# Side-chain swaps in a nanobody against a Xanthomonadales antitoxin

The target is an antitoxin Xre/MbcA/ParS-like toxin-binding domain-containing protein from Xanthomonadales.

Target sequence: MLADLARQARAARGELQAAQETFARRALALYETLRIVDDSLVQLATHVLGNSVIASAWFSSRNHHLNQRSPLEVLMVGDREAVVNELMRLEHGVY

Starting nanobody: QVQLQESGGGLVQAGGSLRLSCAASGSGIIILISGWYRQAPGKQRELLASIISESLIDYADSVKDRFTISRDNAKNTVYLQINSLKPEDTAVYYCNSLVAERGFSLDFYWGQGTQVTVSS

In silico complex, binder last:
């Protein structure tokens, strides 16, 4: 009974770790595609957020300063300036 | 809805240590990726450490010998252990996290910061 519970807990922890790593890999793949299309924006975002892992996740995540849209969604409707403005806001420490 | 709350800051003498915590409020959430940053007066914010999983962690060169990031997924809390503190480490320390929420939304949150002051 207790040995089975311990085994189940280790399996669940492993599954969570795999999900975290899968998300990061998928976000980075999208970020790599964006880099090909808009290298200067990717360079800015990586600089502002510190590394590509955090920056790629930021691009795929909803942002209340962008009306609950992700930066990728905002780019897809053509509003690059809104994304740059948000990155500049973050660079200057305004959240 | 989700809030990140940093704690564990304070005044400490040079050579001392602190453990900073970043707790995410809410039930039914999963933290996917987190980062710890600091910002000293008049300086730009710098990323100190990021964590995806226990085996995928990155550190800034300036702190990799002294700082350790970790996460307790059961408590939805990310930690930064900061050792061998120097007056140069005086700053506001911030966390951020990408959170998977109920309804499968993915949202990126920032905490409000905790002050660390290192006296000589």

Numbering runs sequentially along each chain, not by an antibody scheme. The nanobody's CDR1 and CDR2 cover the target helix bearing Q20, E21 and F23, while CDR3 reaches target W58 and R62. Its framework residues Y37, R45 and W110 meet target L49 and Y95.

Every structure and effect here is computed, not measured. Swaps are in the binder, and each mutant is compared with the parent sequence, the best design so far.

## I33Y, S50A, S53I and D58Y

The binder with I to Y at position 33, S to A at 50, S to I at 53 and D to Y at 58 is predicted to badly underperform the parent sequence. It cannot be placed reliably. The swaps remove hydroxyls that hydrogen-bond to target N51 and E21 and add bulk against target F23, but their effects cannot be separated.

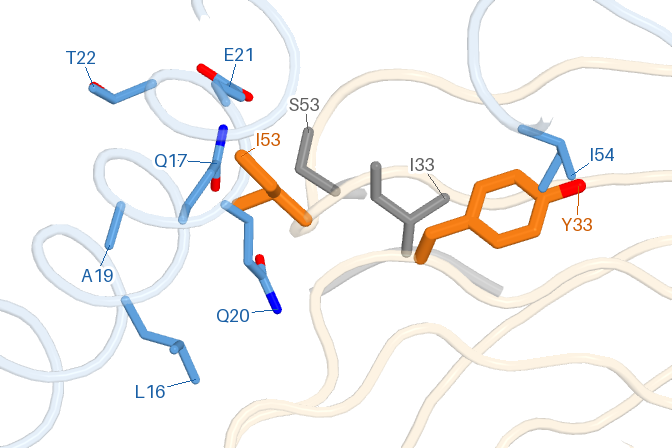
I33Y and S53I overlaid on the earlier pose near target Q20 and E21, with old side chains gray, new ones orange and target residues blue. Here and below, any dashes link polar atoms that lie close in one sampled model; some don't hold up in repeat predictions, and the text doesn't count them.

## D107R

D to R at position 107 is a predicted gain for binding, and is kept. This CDR3 aspartate lies against target R62. Arginine preserves that contact despite the like charge and adds hydrogen bonds to target H64 and Q68, so its reach probably outweighs the repulsion.

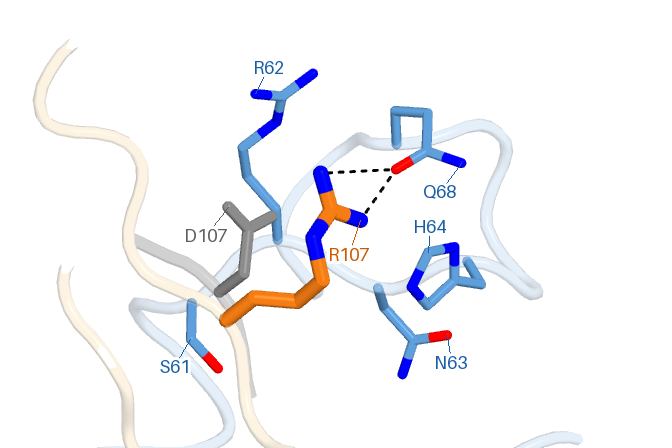
D107R with target R62, H64 and Q68.

## L32D and S34A

With L to D at position 32 and S to A at 34, the binder should bind about equally well, so the parent sequence stays. Aspartate gives up leucine's contact with target F23 and only grazes Q20. The pose shifts, and new contacts, including a hydrogen bond from binder Y37 to target N51, may compensate.

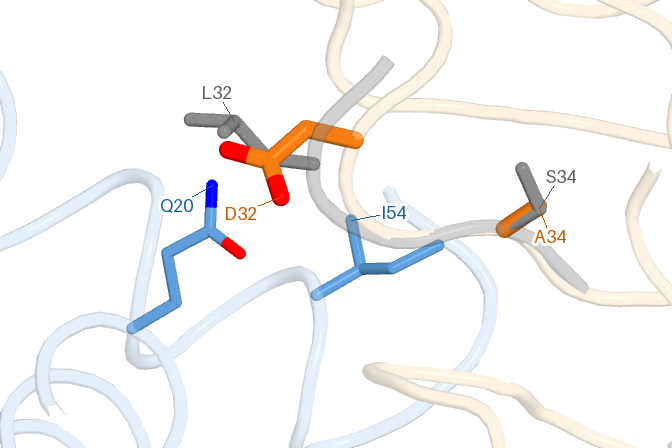
L32D and S34A near target Q20 and I54, with the old binder overlaid on the new pose.

## I30M and S53L

Should the binder carry I to M at position 30 and S to L at 53, its predicted affinity falls sharply. No dependable pose emerges. Binder I30 only brushes target L16, so suspicion falls on losing serine's hydrogen bond to target E21.

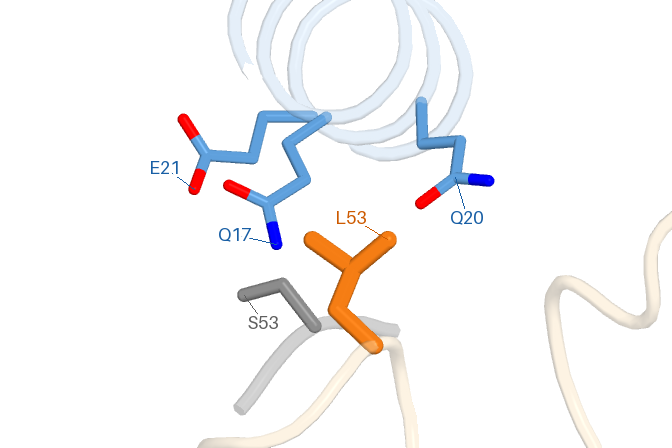
S53L with target Q17, Q20 and E21.

## S53E and R107Y

S to E at position 53 with R to Y at 107 is likely a major setback. The binding mode becomes uncertain. Glutamate would put negative charge beside target E21, and tyrosine may not reproduce arginine's hydrogen bonds.

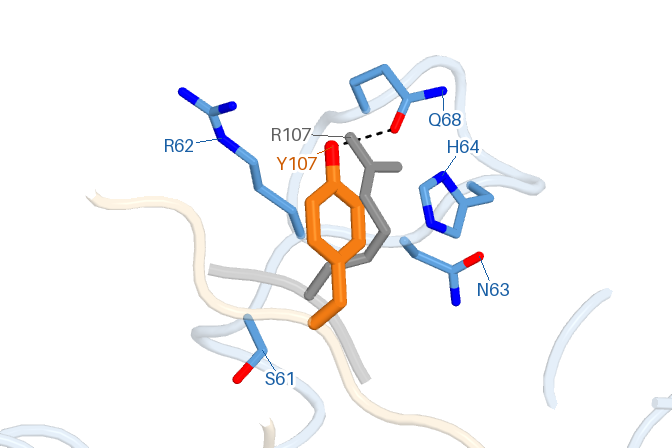
R107Y with target R62, H64 and Q68.

## S50G and D58W

The binder with S to G at position 50 and D to W at 58 is predicted to fall far short of the parent sequence. It finds no convincing placement. Both CDR2 sites neighbor target N51, which would lose a hydrogen-bond partner and face a bulky ring.

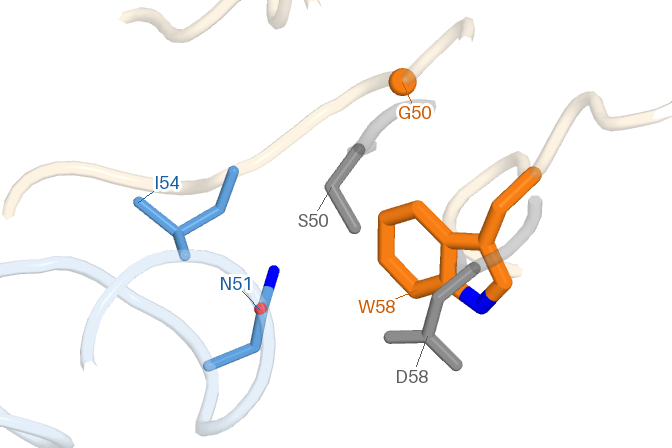
S50G and D58W with target N51 and I54.

## I52T and F108R

I to T at position 52 with F to R at 108 is a large predicted loss, with no trustworthy pose. Binder I52 touches target A24 and V53, and binder F108 rests on target I54, A57 and W58. Polar replacements plausibly suit these greasy patches poorly.

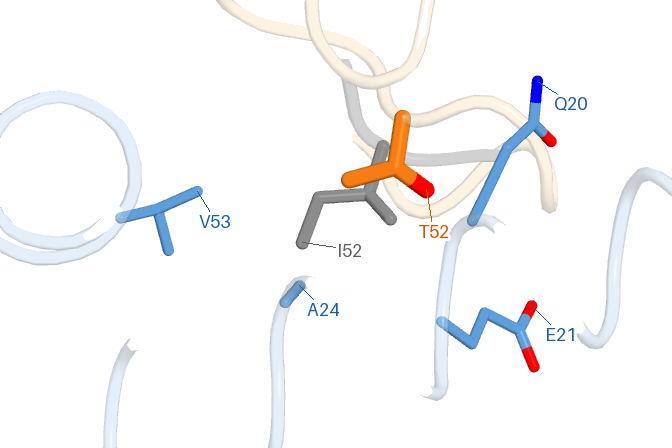
I52T overlaid on the earlier pose, with target E21, A24 and V53.

## S34F and G35H

If we swap S to F at position 34 and G to H at 35, the binder is expected to bind far worse. Its placement is unresolved. Both small CDR1 residues skim target I54, and there may be no room for rings.

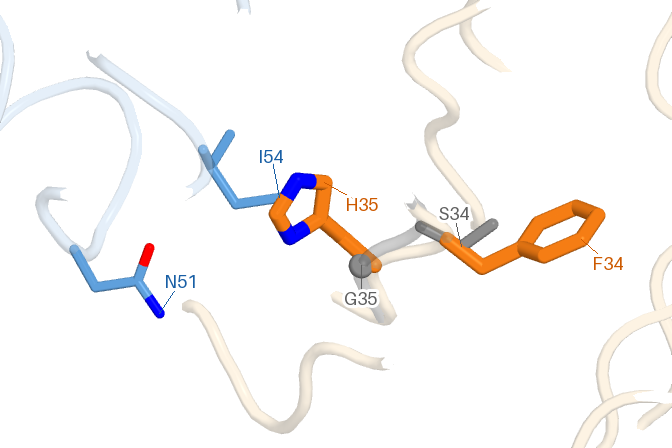
S34F and G35H overlaid on the earlier pose near target N51 and I54.

## S50G

Should the binder carry only S to G at position 50, its computed affinity drops steeply. This swap alone leaves the pose in doubt. Serine hydrogen-bonds to target N51 and touches I54, and a glycine has no side chain for either job.

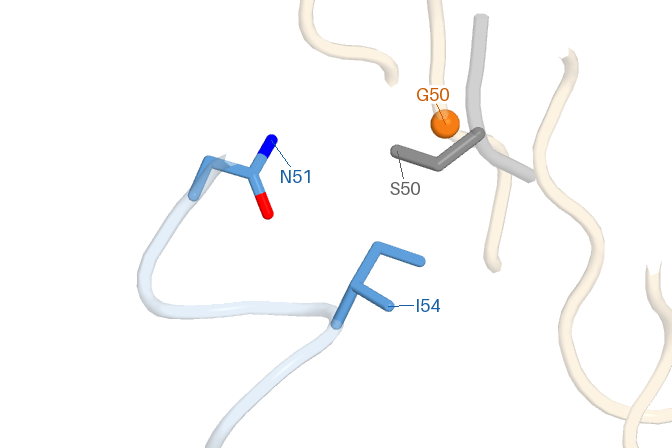
S50G with target N51 and I54.

## I31F, L32I, R107N and F108Y

Combining I to F at position 31, L to I at 32, R to N at 107 and F to Y at 108 is likely a severe setback. The CDR1 pair keeps its contacts. In CDR3, the shorter asparagine loses the hydrogen bonds to target H64 and Q68, and tyrosine leaves target I54, so the trouble may lie there.

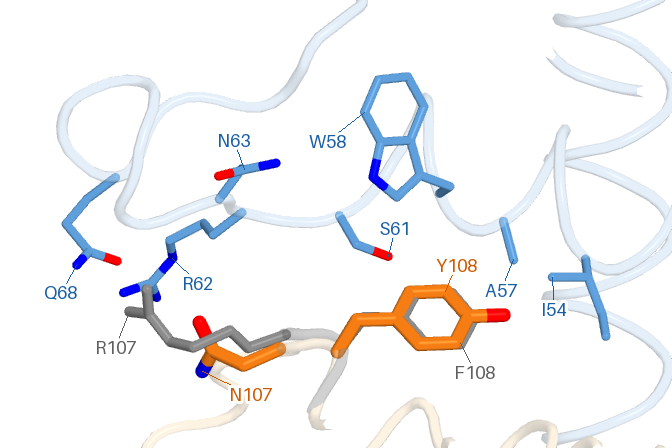
R107N and F108Y with target I54, W58, R62 and Q68.

## I31G

The binder with I to G at position 31 is predicted to trail the parent sequence badly. Its backbone hydrogen bond to target Q20 disappears, and binder L32 and I33 leave target F23. Isoleucine probably helps hold CDR1 in shape, whereas glycine loosens it.

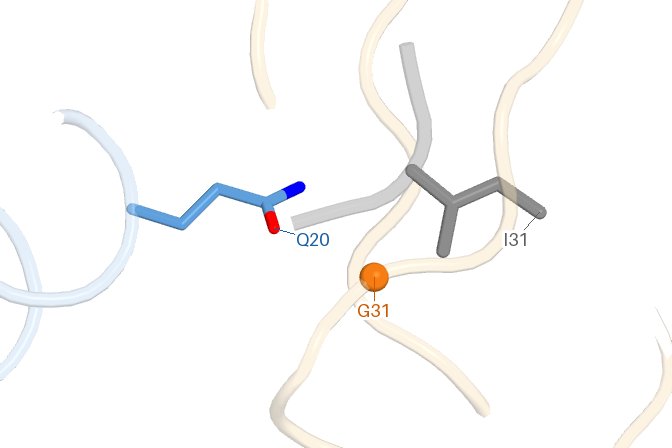
I31G with target Q20.

## I52V and D58E

I to V at position 52 with D to E at 58 is a large predicted gain, and both carry forward. Valine stays against target Q20, E21 and A24 but releases V53, and binder S55 loses its bond to E21. The longer glutamate hydrogen-bonds to target N51, which aspartate only grazes. That is a plausible cause, though neither swap is tested alone.

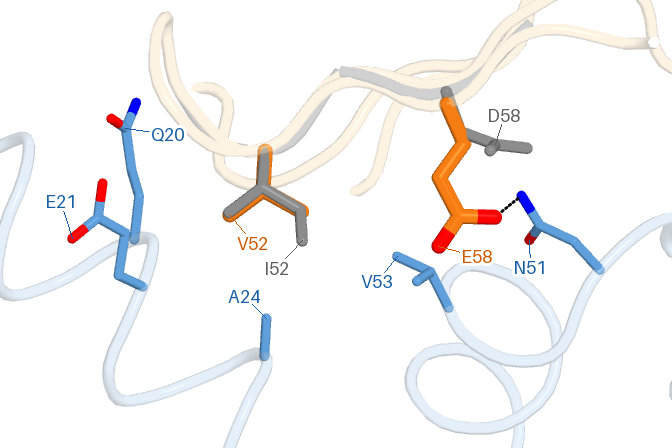
I52V and D58E with target E21, A24, N51 and V53.

## L32I, L98V, S105T and L106F

With L to I at position 32, L to V at 98, S to T at 105 and L to F at 106, the binder should bind better, and all four are kept. Isoleucine adds contact with target Q20, valine with A57 and S61, and threonine sits closer against R62. Phenylalanine retains leucine's contact with target F23 and backbone bond to R62. Together they seem to fit more snugly around F23.

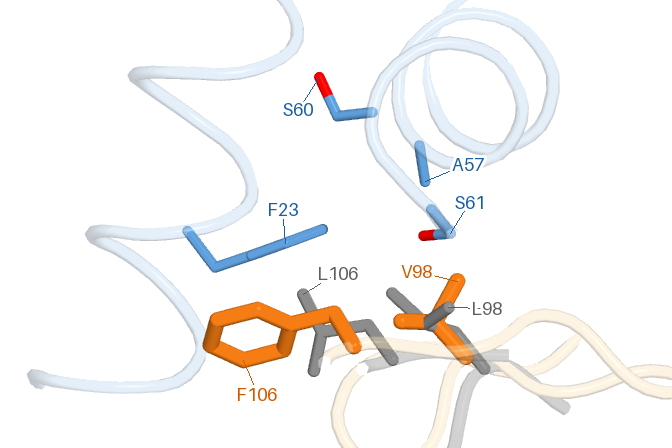
L98V and L106F with target F23, A57 and S61.

## I31G, S53T, S55R and V98L

Should the binder carry I to G at position 31, S to T at 53, S to R at 55 and V to L at 98, its modelled affinity plunges. Threonine keeps the hydrogen bond to target E21, and arginine forms a salt bridge with it. However, leucine gives up target A57 and S61, and binder I32 leaves target F23. Glycine retains the backbone bond to target Q20 here, but may again loosen CDR1.

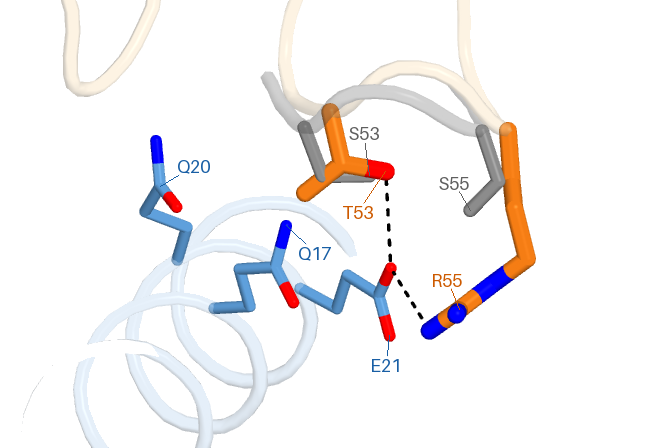
S53T and S55R with target Q17, Q20 and E21.

## S50N, L56V, N96Y and F106L

Swapping S to N at position 50, L to V at 56, N to Y at 96 and F to L at 106 is likely a big step back. Asparagine still bonds to target N51 but leaves I54, which tyrosine now touches. Positions 56 and 106 keep their partners, while binder S55 loses its bond to target E21. No single culprit stands out.

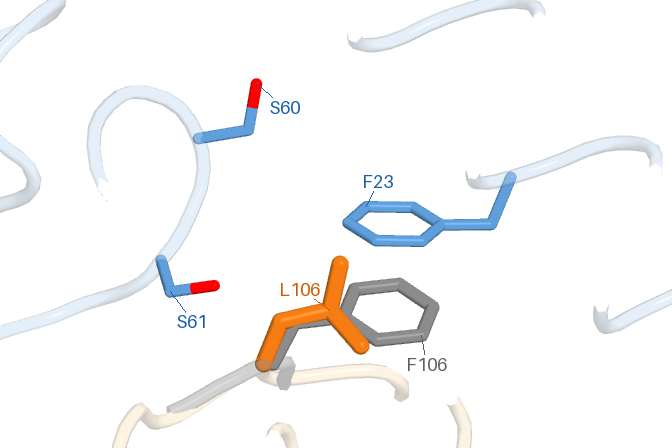
F106L with target F23 and S61.

## S34L

The binder with S to L at position 34 is predicted to underperform the parent sequence. Leucine, like serine, makes only glancing contact with target I54, yet binder R71 and N73 lose their hydrogen bonds to target Q20. The added bulk may act indirectly.

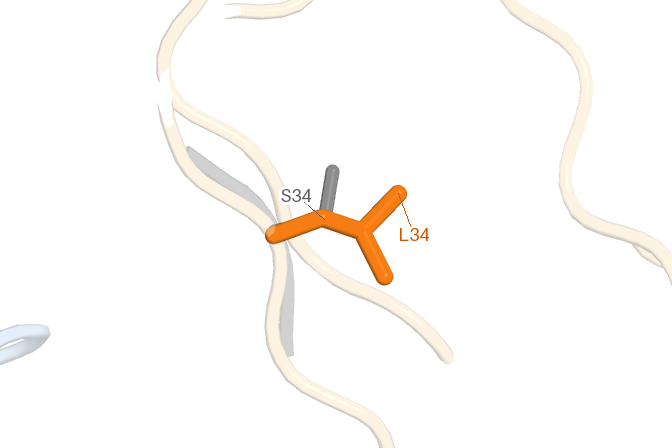
S34L, with no target residue close enough to draw.

## What this target wants

The best design carries L32I, I52V, D58E, L98V, S105T, L106F and D107R. It is predicted to bind far better than the start, with a confidently modelled interface.

Final sequence: QVQLQESGGGLVQAGGSLRLSCAASGSGIIIIISGWYRQAPGKQRELLASIVSESLIEYADSVKDRFTISRDNAKNTVYLQINSLKPEDTAVYYCNSVVAERGFTFRFYWGQGTQVTVSS

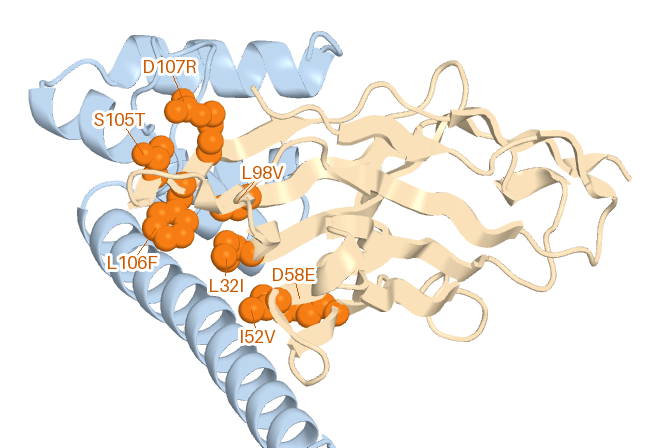
The final complex, with the target pale blue, the binder pale orange and changed side chains as orange spheres.

The predictions favor hydrophobic binder residues at 32, 33, 98 and 106 around target F23, although 32 tolerates aspartate in a shifted pose. They also favor valine at 52 against target A24 and phenylalanine at 108 against target I54 and W58. The framework contacts to target L49 and Y95 persist, but are untested.

The preferred polar partners are binder S50 and E58 for target N51, S53 for target E21, and R107 for target Q68. Single swaps support S50, I31 and R107, while the other preferences rest on combinations.

The predictions argue against glycine at 31 or 50 and bulk at 34. Less certainly, they disfavor large or acidic residues at 53 and a charge at 108.